Target: type II toxin-antitoxin system HicB family antitoxin, from Paenibacillus: MQDIKFQVLFEIDQSEKNVTAYIPALRLGAKGDTIEEARENALDLIEMEYEAALSQGRQIPQHTAFMEVLTMPAKKTINI
Starting binder, a nanobody numbered sequentially along its chain: QVKLEESGGGLVQAGGSLRLSCAASGRTDSIKVMGWFRQTPGKERELVAAIRLSSGSAHYADSVKGRFTISRDNAKSTVYLQMNSLKPEDTAVYYCAARDALTKELYWGPGTQVTVSS

Modelled complex:
Amino acid sequence: MQDIKFQVLFEIDQSEKNVTAYIPALRLGAKGDTIEEARENALDLIEMEYEAALSQGRQIPQHTAFMEVLTMPAKKTINI
Amino acid sequence: QVKLEESGGGLVQAGGSLRLSCAASGRTDSIKVMGWFRQTPGKERELVAAIRLSSGSAHYADSVKGRFTISRDNAKSTVYLQMNSLKPEDTAVYYCAARDALTKELYWGPGTQVTVSS
Repeated sequence: MQDIKFQVLFEIDQSEKNVTAYIPALRLGAKGDTIEEARENALDLIEMEYEAALSQGRQIPQHTAFMEVLTMPAKKTINI
Repeated sequence: QVKLEESGGGLVQAGGSLRLSCAASGRTDSIKVMGWFRQTPGKERELVAAIRLSSGSAHYADSVKGRFTISRDNAKSTVYLQMNSLKPEDTAVYYCAARDALTKELYWGPGTQVTVSS
């Protein structure tokens, strides 16, 4: 059996002190207090959606996203 | 070997609230995640909310975030979906689902109709 791969974007939310794991192919996000918890919760959602899709005879699109770094010109002084 | 029974569906006016319940029975010791799907005629069944039973961590579809709350009562083997600020587009059959971590199967309830009139 081949492994099925899903792209996941992790974001740290400092204001709420949690981590979001967004799954582009499903348009769903899972949350956790840590990256590990968010990953585990994202896997739970992936498994539920995959089994639901199989039971309905539908496919989940894969490779629907990519990450790119864009550069913005700045005037030399950055207050970040 | 896992049986799910939903309750709490019905007819409600837009802006109103409903609370769905899903009681799990049978061999529930390996159920890790429970959640709610919904389906309108001619559309695919979509995940609305899910909760990890051990931690209570809840997850929501963007379309219901801020309006719906999933919760669990492990002593009663029951999950709830509190639906507030209901809209006509929330009209659907709502299905309880449970994923068995041992068998890796997804169990479904029979579904409960929610109808939101304007």
The structures described here are computed models, and the binding outcomes were derived from scores on those models, not from measurements.

The first variant carried K32L, which replaced a lysine in CDR1 of the binder. In our reading, the mutation was a predicted non-event for binding, and the parent sequence was kept. Neither the parent nor the variant could be placed on the target with any confidence, so there were no reliable contacts to compare. The swap exchanged a long, positively charged side chain for a shorter, nonpolar one, but the models did not show what either did at the interface.

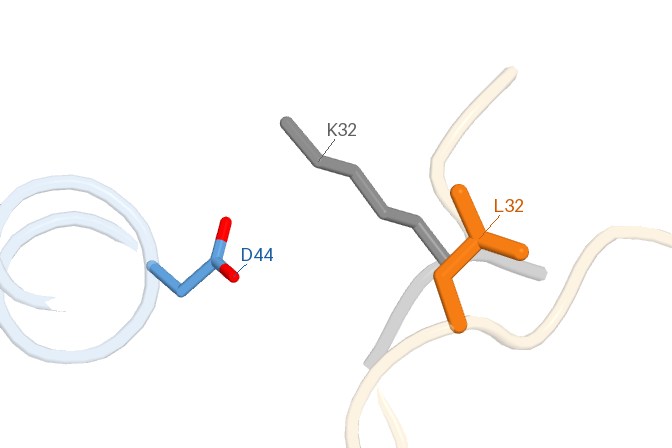
Close-up of K32L with target residue D44, showing the old side chain in gray, the new one in orange and the target in blue. In every panel, a dashed line is a polar contact in that particular model; the text counts only contacts that most of the models share.

The second variant combined V33N in CDR1 with L102V and L106F in CDR3. For V33N/L102V/L106F, binding to the target probably improved, and by a large predicted margin, so all three mutations were carried forward. The parent had offered no dependable pose, whereas the variant had a defined interface. In it, N33 rested against the target's M48, and F106 lay against M48, E51 and A52 of the target. V102 made no lasting contact. The broad, nonpolar ring of F106 plausibly suited M48 and A52, but the three mutations arrived together and the gain cannot be assigned to any one of them.

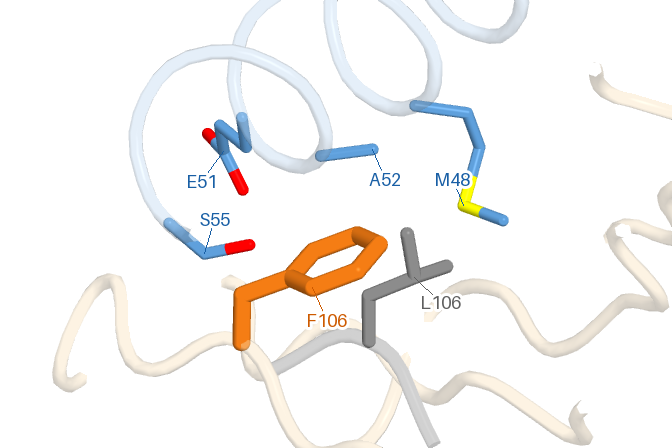
Close-up of L106F with target residues M48, E51, A52 and S55.

The next variant carried K32Y, at the CDR1 position already seen as leucine. The K32Y variant's predicted grip on the target was far looser than before, and the parent sequence was retained. In the parent, which now had a defined pose, K32 formed a salt bridge with the target's D44. Tyrosine has no positive charge with which to replace it. The variant could not be placed reliably, however, so the contacts did not show why the predicted loss was so large.

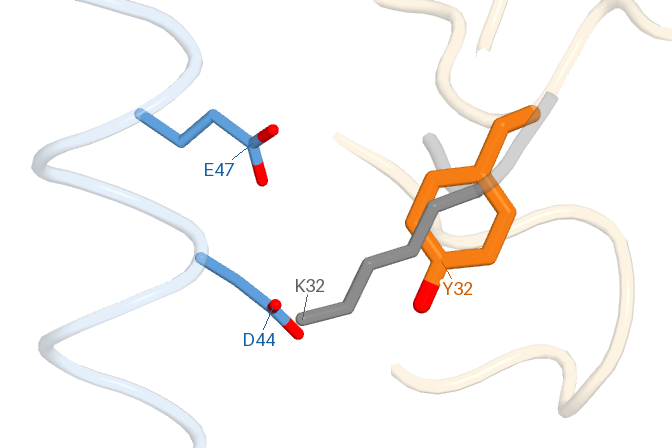
Close-up of K32Y with target residues D44 and E47.

R52T in CDR2 was then paired with A97I in CDR3. In our reading, R52T/A97I was a large predicted loss for binding, and neither mutation was kept. R52 had been well occupied in the parent: it lay along the target's E40, formed salt bridges with E40 and D44, and hydrogen-bonded to N41. A97 had no steady contact with the target. Threonine is short and uncharged, so the loss of the arginine's charge probably contributed. The pairing still left the share of A97I unknown, and the variant had no dependable pose.

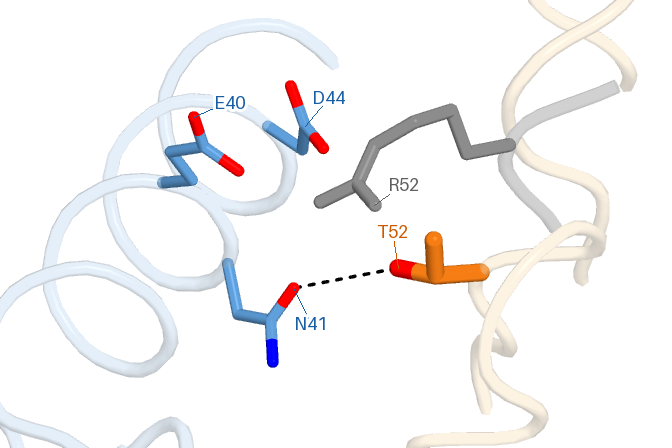
Close-up of R52T with target residues E40, N41 and D44.

S57I in CDR2 was tested together with A97N in CDR3. For S57I/A97N, binding to the target probably deteriorated, again by a large predicted margin, and the parent sequence stayed in place. S57 had hydrogen-bonded to the target's N41, which the nonpolar side chain of isoleucine cannot do. That may have been part of the cause. A97, again, had touched nothing steadily, and without a reliable pose for the variant the two mutations could not be separated.

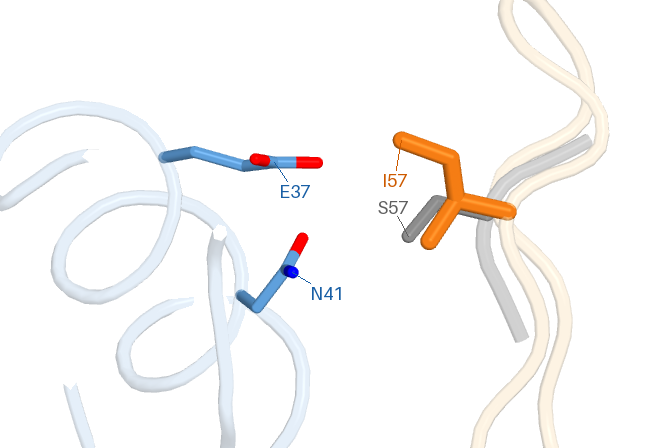
Close-up of S57I, with the variant laid onto the parent's pose, and target residues E37 and N41.

T103I changed a single CDR3 residue from a small polar side chain to a nonpolar one. The T103I variant's predicted grip on the target was tighter than before, a plain gain, and the mutation was carried forward. Neither T103 nor I103 had a steady contact with the target. The one recorded change lay elsewhere, where the binder's R52 gained a hydrogen bond to the backbone of the target's E40. Any effect of I103 was therefore probably indirect, and the contacts did not show how it arose.

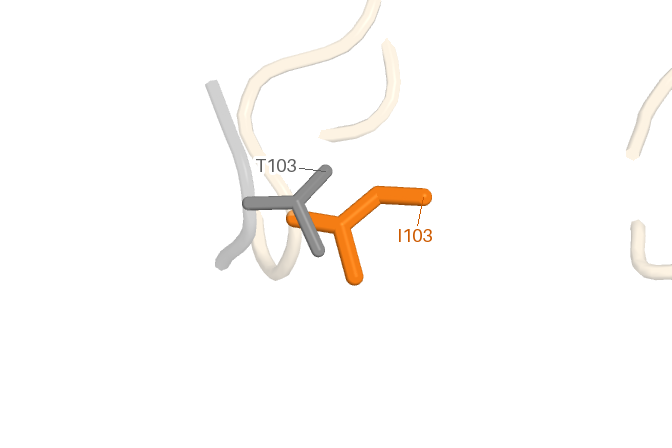
Close-up of T103I, with no target residue close enough to be drawn.

R99G and F106W, both in CDR3, were introduced together. In our reading, R99G/F106W was a large predicted loss for binding, and both were dropped. R99 had lain against E47, M48 and E51 of the target and formed salt bridges with both glutamates, while F106 had covered M48, E51 and A52. Glycine removed the whole charged side chain, and tryptophan put a larger aromatic group in place of phenylalanine. Either change could have been harmful, and the variant, which had no trustworthy pose, did not reveal which one mattered.

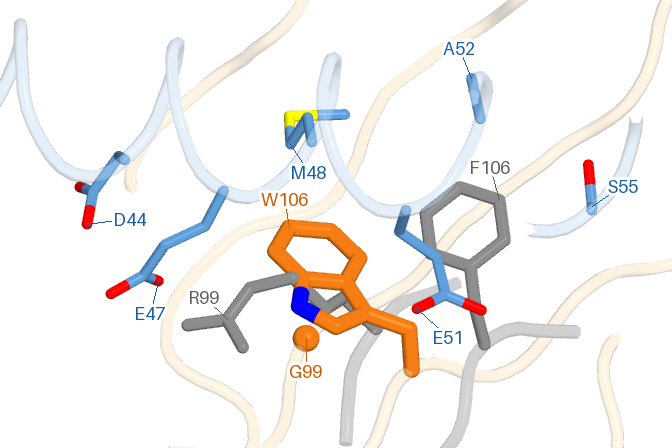
Close-up of R99G/F106W with target residues D44, E47, M48, E51, A52 and S55.

A58G in CDR2 was combined with E105A in CDR3. For A58G/E105A, binding to the target probably improved, by a plain predicted margin, and both mutations joined the parent sequence. Position 58 had no steady contact before or after, and position 105 was only marginally in touch with the target's E51 in either form. Removing a negative charge near E51 may have eased some repulsion. Other binder residues shifted: the backbone of R45 gained a hydrogen bond to the target's R58, and L47 came to rest against L28 and M48. R52 meanwhile lost its hydrogen bonds to N41 and to the backbone of E40. The two mutations were not tested apart.

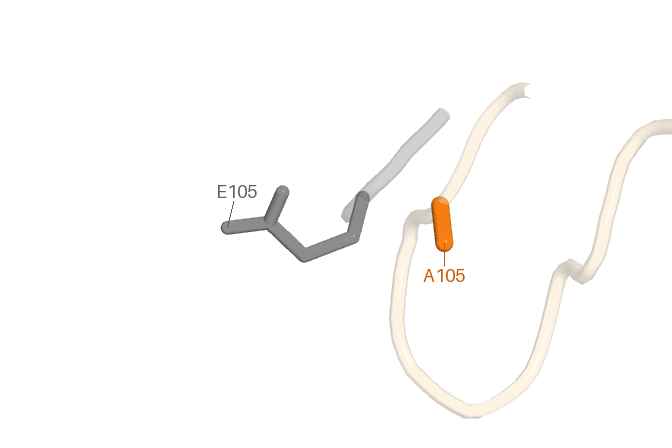
Close-up of E105A, with no target residue close enough to be drawn.

K32L was then tried again, this time in a parent with a defined interface. The K32L variant's predicted grip on the target was no tighter or looser than before, and lysine was retained. K32 had formed a salt bridge with D44, whereas L32 came only slightly into contact with that residue. The binder's R99 gained a salt bridge with D44 but gave up the one with E51. R52 also settled against E40, while L47 lost its contact with M48. The new pairing of R99 with D44 may have offset the missing lysine charge. Since leucine was tolerated here, loss of that charge alone is unlikely to explain the poor prediction for K32Y.

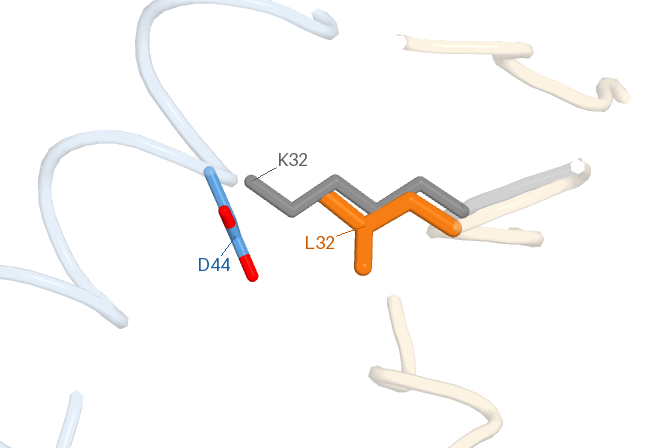
Close-up of K32L in the updated parent sequence, with target residue D44.

F106W was next tested without any companion mutation. In our reading, F106W was a large predicted loss for binding, and phenylalanine was kept. F106 had lain against M48, E51 and A52, but the tryptophan variant gave no dependable pose. Both side chains are aromatic, so the greater size of tryptophan is the likelier problem. The result also showed that this mutation could be damaging on its own, although it left the effect of R99G unresolved.

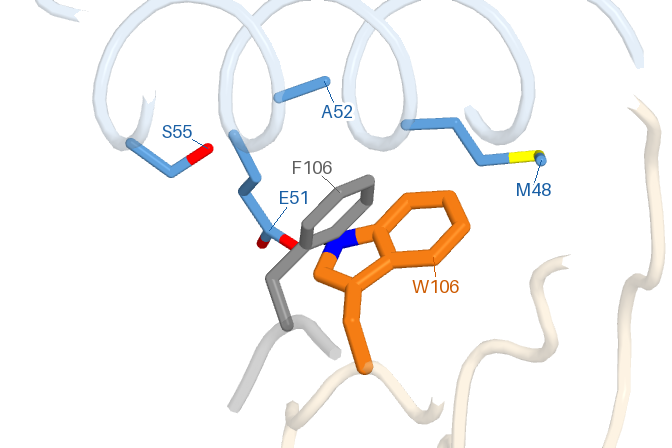
Close-up of F106W with target residues M48, E51, A52 and S55.

D29S replaced a negatively charged CDR1 residue with a small polar one. For the D29S variant, binding to the target probably persisted unchanged, and the parent sequence was kept. Neither D29 nor S29 had a steady contact with the target, which is consistent with the flat prediction.

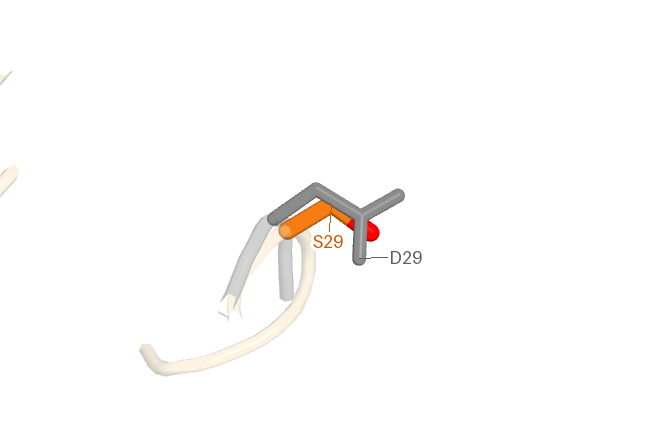
Close-up of D29S, with no target residue close enough to be drawn.

S57G in CDR2 was paired with F106M in CDR3. The S57G/F106M variant's predicted grip on the target was no tighter or looser than before, and neither mutation was adopted. S57 had only grazed E37 and N41, and G57 lost even that. M106 still covered M48 and E51 but no longer reached A52. Elsewhere, A50 of the binder came to rest against M48 and R99 exchanged its salt bridge with E51 for one with D44, while W108 lost its hydrogen bond to S55 and its contact with Q56. Methionine is also nonpolar, which probably helped it to stand in for phenylalanine.

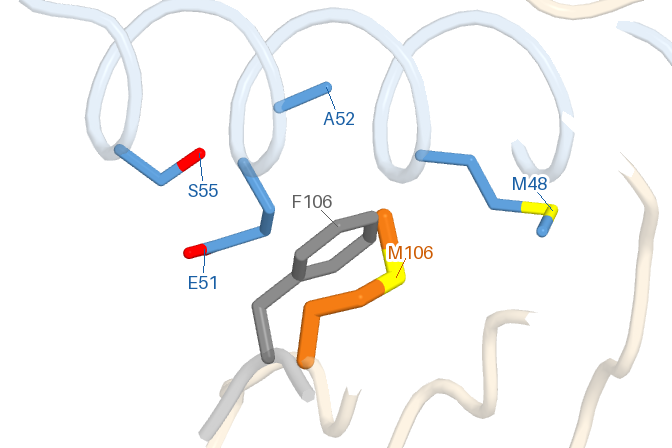
Close-up of F106M with target residues M48, E51, A52 and S55.

G35S in CDR1 was combined with R52W in CDR2. In our reading, G35S/R52W was a large predicted loss for binding, and the parent sequence remained. G35 had only brushed the target's M48, while R52 held a salt bridge with D44. Tryptophan cannot supply the positive charge that paired with D44, which probably hurt. The added side chain at position 35 may also have mattered, and the variant had no reliable pose from which to tell.

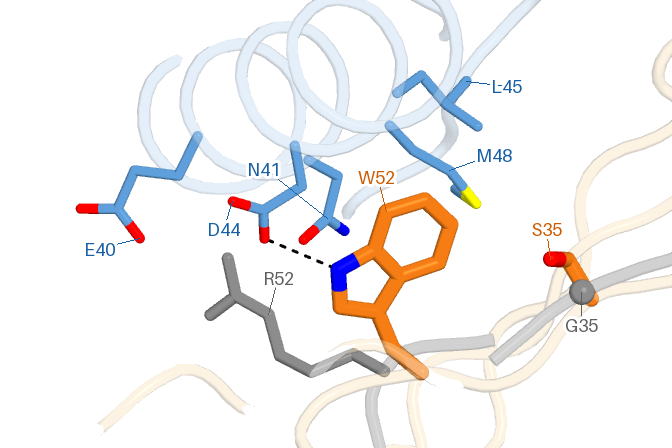
Close-up of G35S/R52W with target residues E40, N41, D44, L45 and M48.

G35W was then tested with S57T. For G35W/S57T, binding to the target probably deteriorated, by a large predicted margin, and both mutations were discarded. G35 sat lightly against M48, and S57 lightly against E37 and N41. Tryptophan is far bulkier than glycine and may have crowded the interface there, whereas serine to threonine is a modest change. This remains an inference, because the mutations came together and the variant could not be placed.

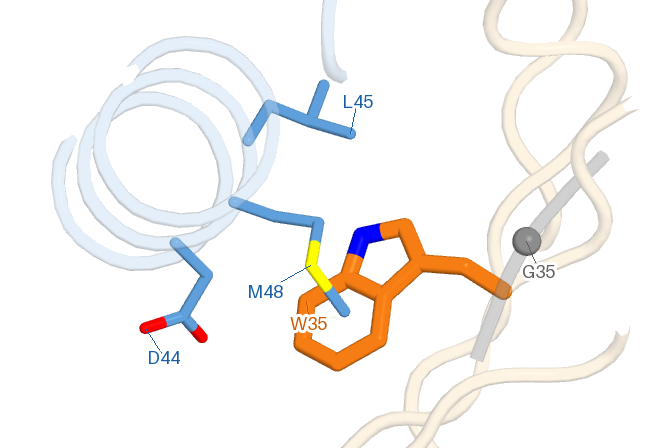
Close-up of G35W with target residues D44, L45 and M48.

K32R and N33T in CDR1 were joined by H59Y in CDR2. The K32R/N33T/H59Y variant's predicted grip on the target was far looser than before, and none of the three was kept. K32 had formed its salt bridge with D44, and N33 had hydrogen-bonded to D44 while touching M48. H59 had lain among A30, K31, N41 and L45, with hydrogen bonds to N41 and to the backbone of K31. Arginine preserves the positive charge at position 32, so the loss more likely came from the other two positions, but no dependable pose was available to confirm this.

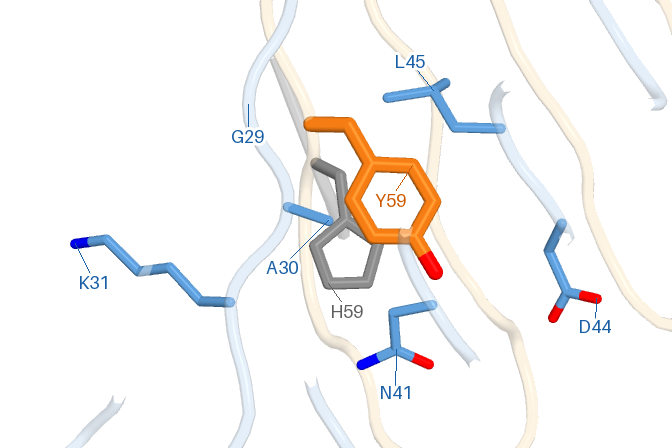
Close-up of H59Y with target residues G29, A30, K31, N41, D44 and L45.

The variant that followed carried N33D in CDR1 with R52K and S57Y in CDR2. In our reading, N33D/R52K/S57Y was a plain predicted loss for binding, and the parent sequence was retained. The binder's new D33 still touched M48, but its negative charge now lay close to that of the target's D44, where N33 had formed a hydrogen bond. This repulsion probably contributed. K52 kept the salt bridge with D44 and added a hydrogen bond to N41, while Y57 reached K31 and E37 and hydrogen-bonded to the target's own D33. Elsewhere, the backbone hydrogen bonds from R45 to R58 and from L47 to E49 disappeared. The new contacts evidently did not compensate in the prediction, though the three mutations cannot be ranked.

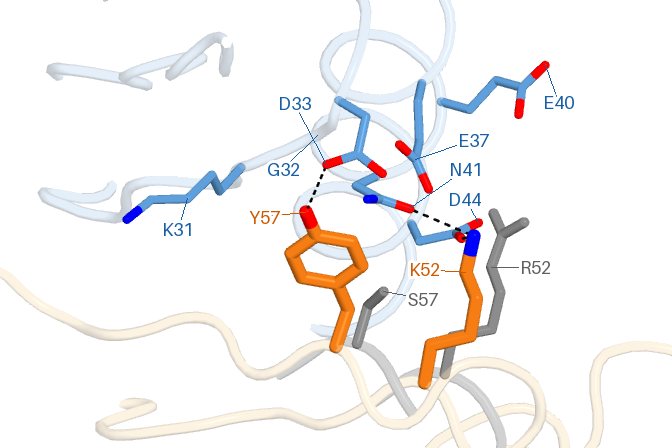
Close-up of N33D/R52K/S57Y at positions 52 and 57, with target residues K31, G32, D33, E37, E40, N41 and D44.

The best design overall was therefore the parent sequence that emerged from A58G/E105A, which also carried V33N, L102V, T103I and L106F. It was predicted to bind far better than the starting binder.

Final binder: QVKLEESGGGLVQAGGSLRLSCAASGRTDSIKNMGWFRQTPGKERELVAAIRLSSGSGHYADSVKGRFTISRDNAKSTVYLQMNSLKPEDTAVYYCAARDAVIKAFYWGPGTQVTVSS

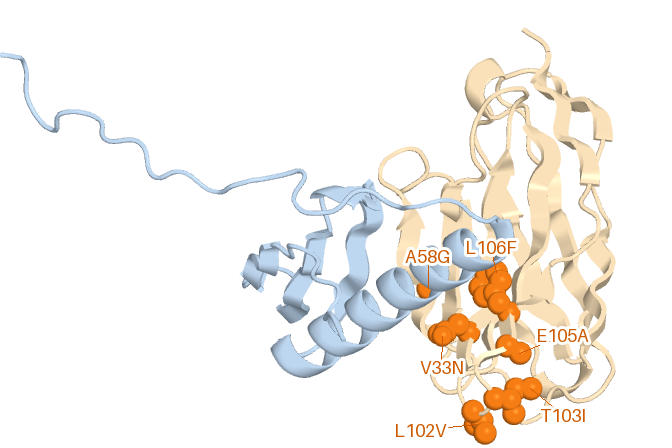
The whole final complex, with the target in pale blue, the binder in pale orange and the side chains that differ from the start as orange spheres.

Taken together, the predictions favored a binder that met this target's acidic helical surface with positive charge and covered the nonpolar patch around M48 and A52. Position 106 gave the clearest lesson: phenylalanine suited the patch, methionine held level alongside S57G, and tryptophan was strongly disfavored even alone. Arginine at 99 faced E47 and E51, and arginine at 52 faced D44. Both looked worth keeping, although their replacements were only tested in combinations. At position 32, lysine and leucine were predicted to be equivalent and tyrosine was poor, so a positive charge there appeared useful but not essential.

Position 33 seemed to want a neutral polar side chain such as asparagine next to D44. Aspartate brought like charges together, and threonine appeared only in a losing combination. Histidine at 59 made polar and nonpolar contacts with K31, N41 and their neighbors, and its one replacement, tyrosine, was also never isolated. Glycine at 35 was probably best left small. Position 57 tolerated glycine alongside F106M, while larger residues there appeared only in losing combinations. Isoleucine at 103 was favored without a visible contact to explain it. In the framework, E44 paired with R58, while L47 and W108 added nonpolar cover, but none of these was varied. The main things to avoid were extra bulk at 106, probably also at 35, and negative charge facing D44.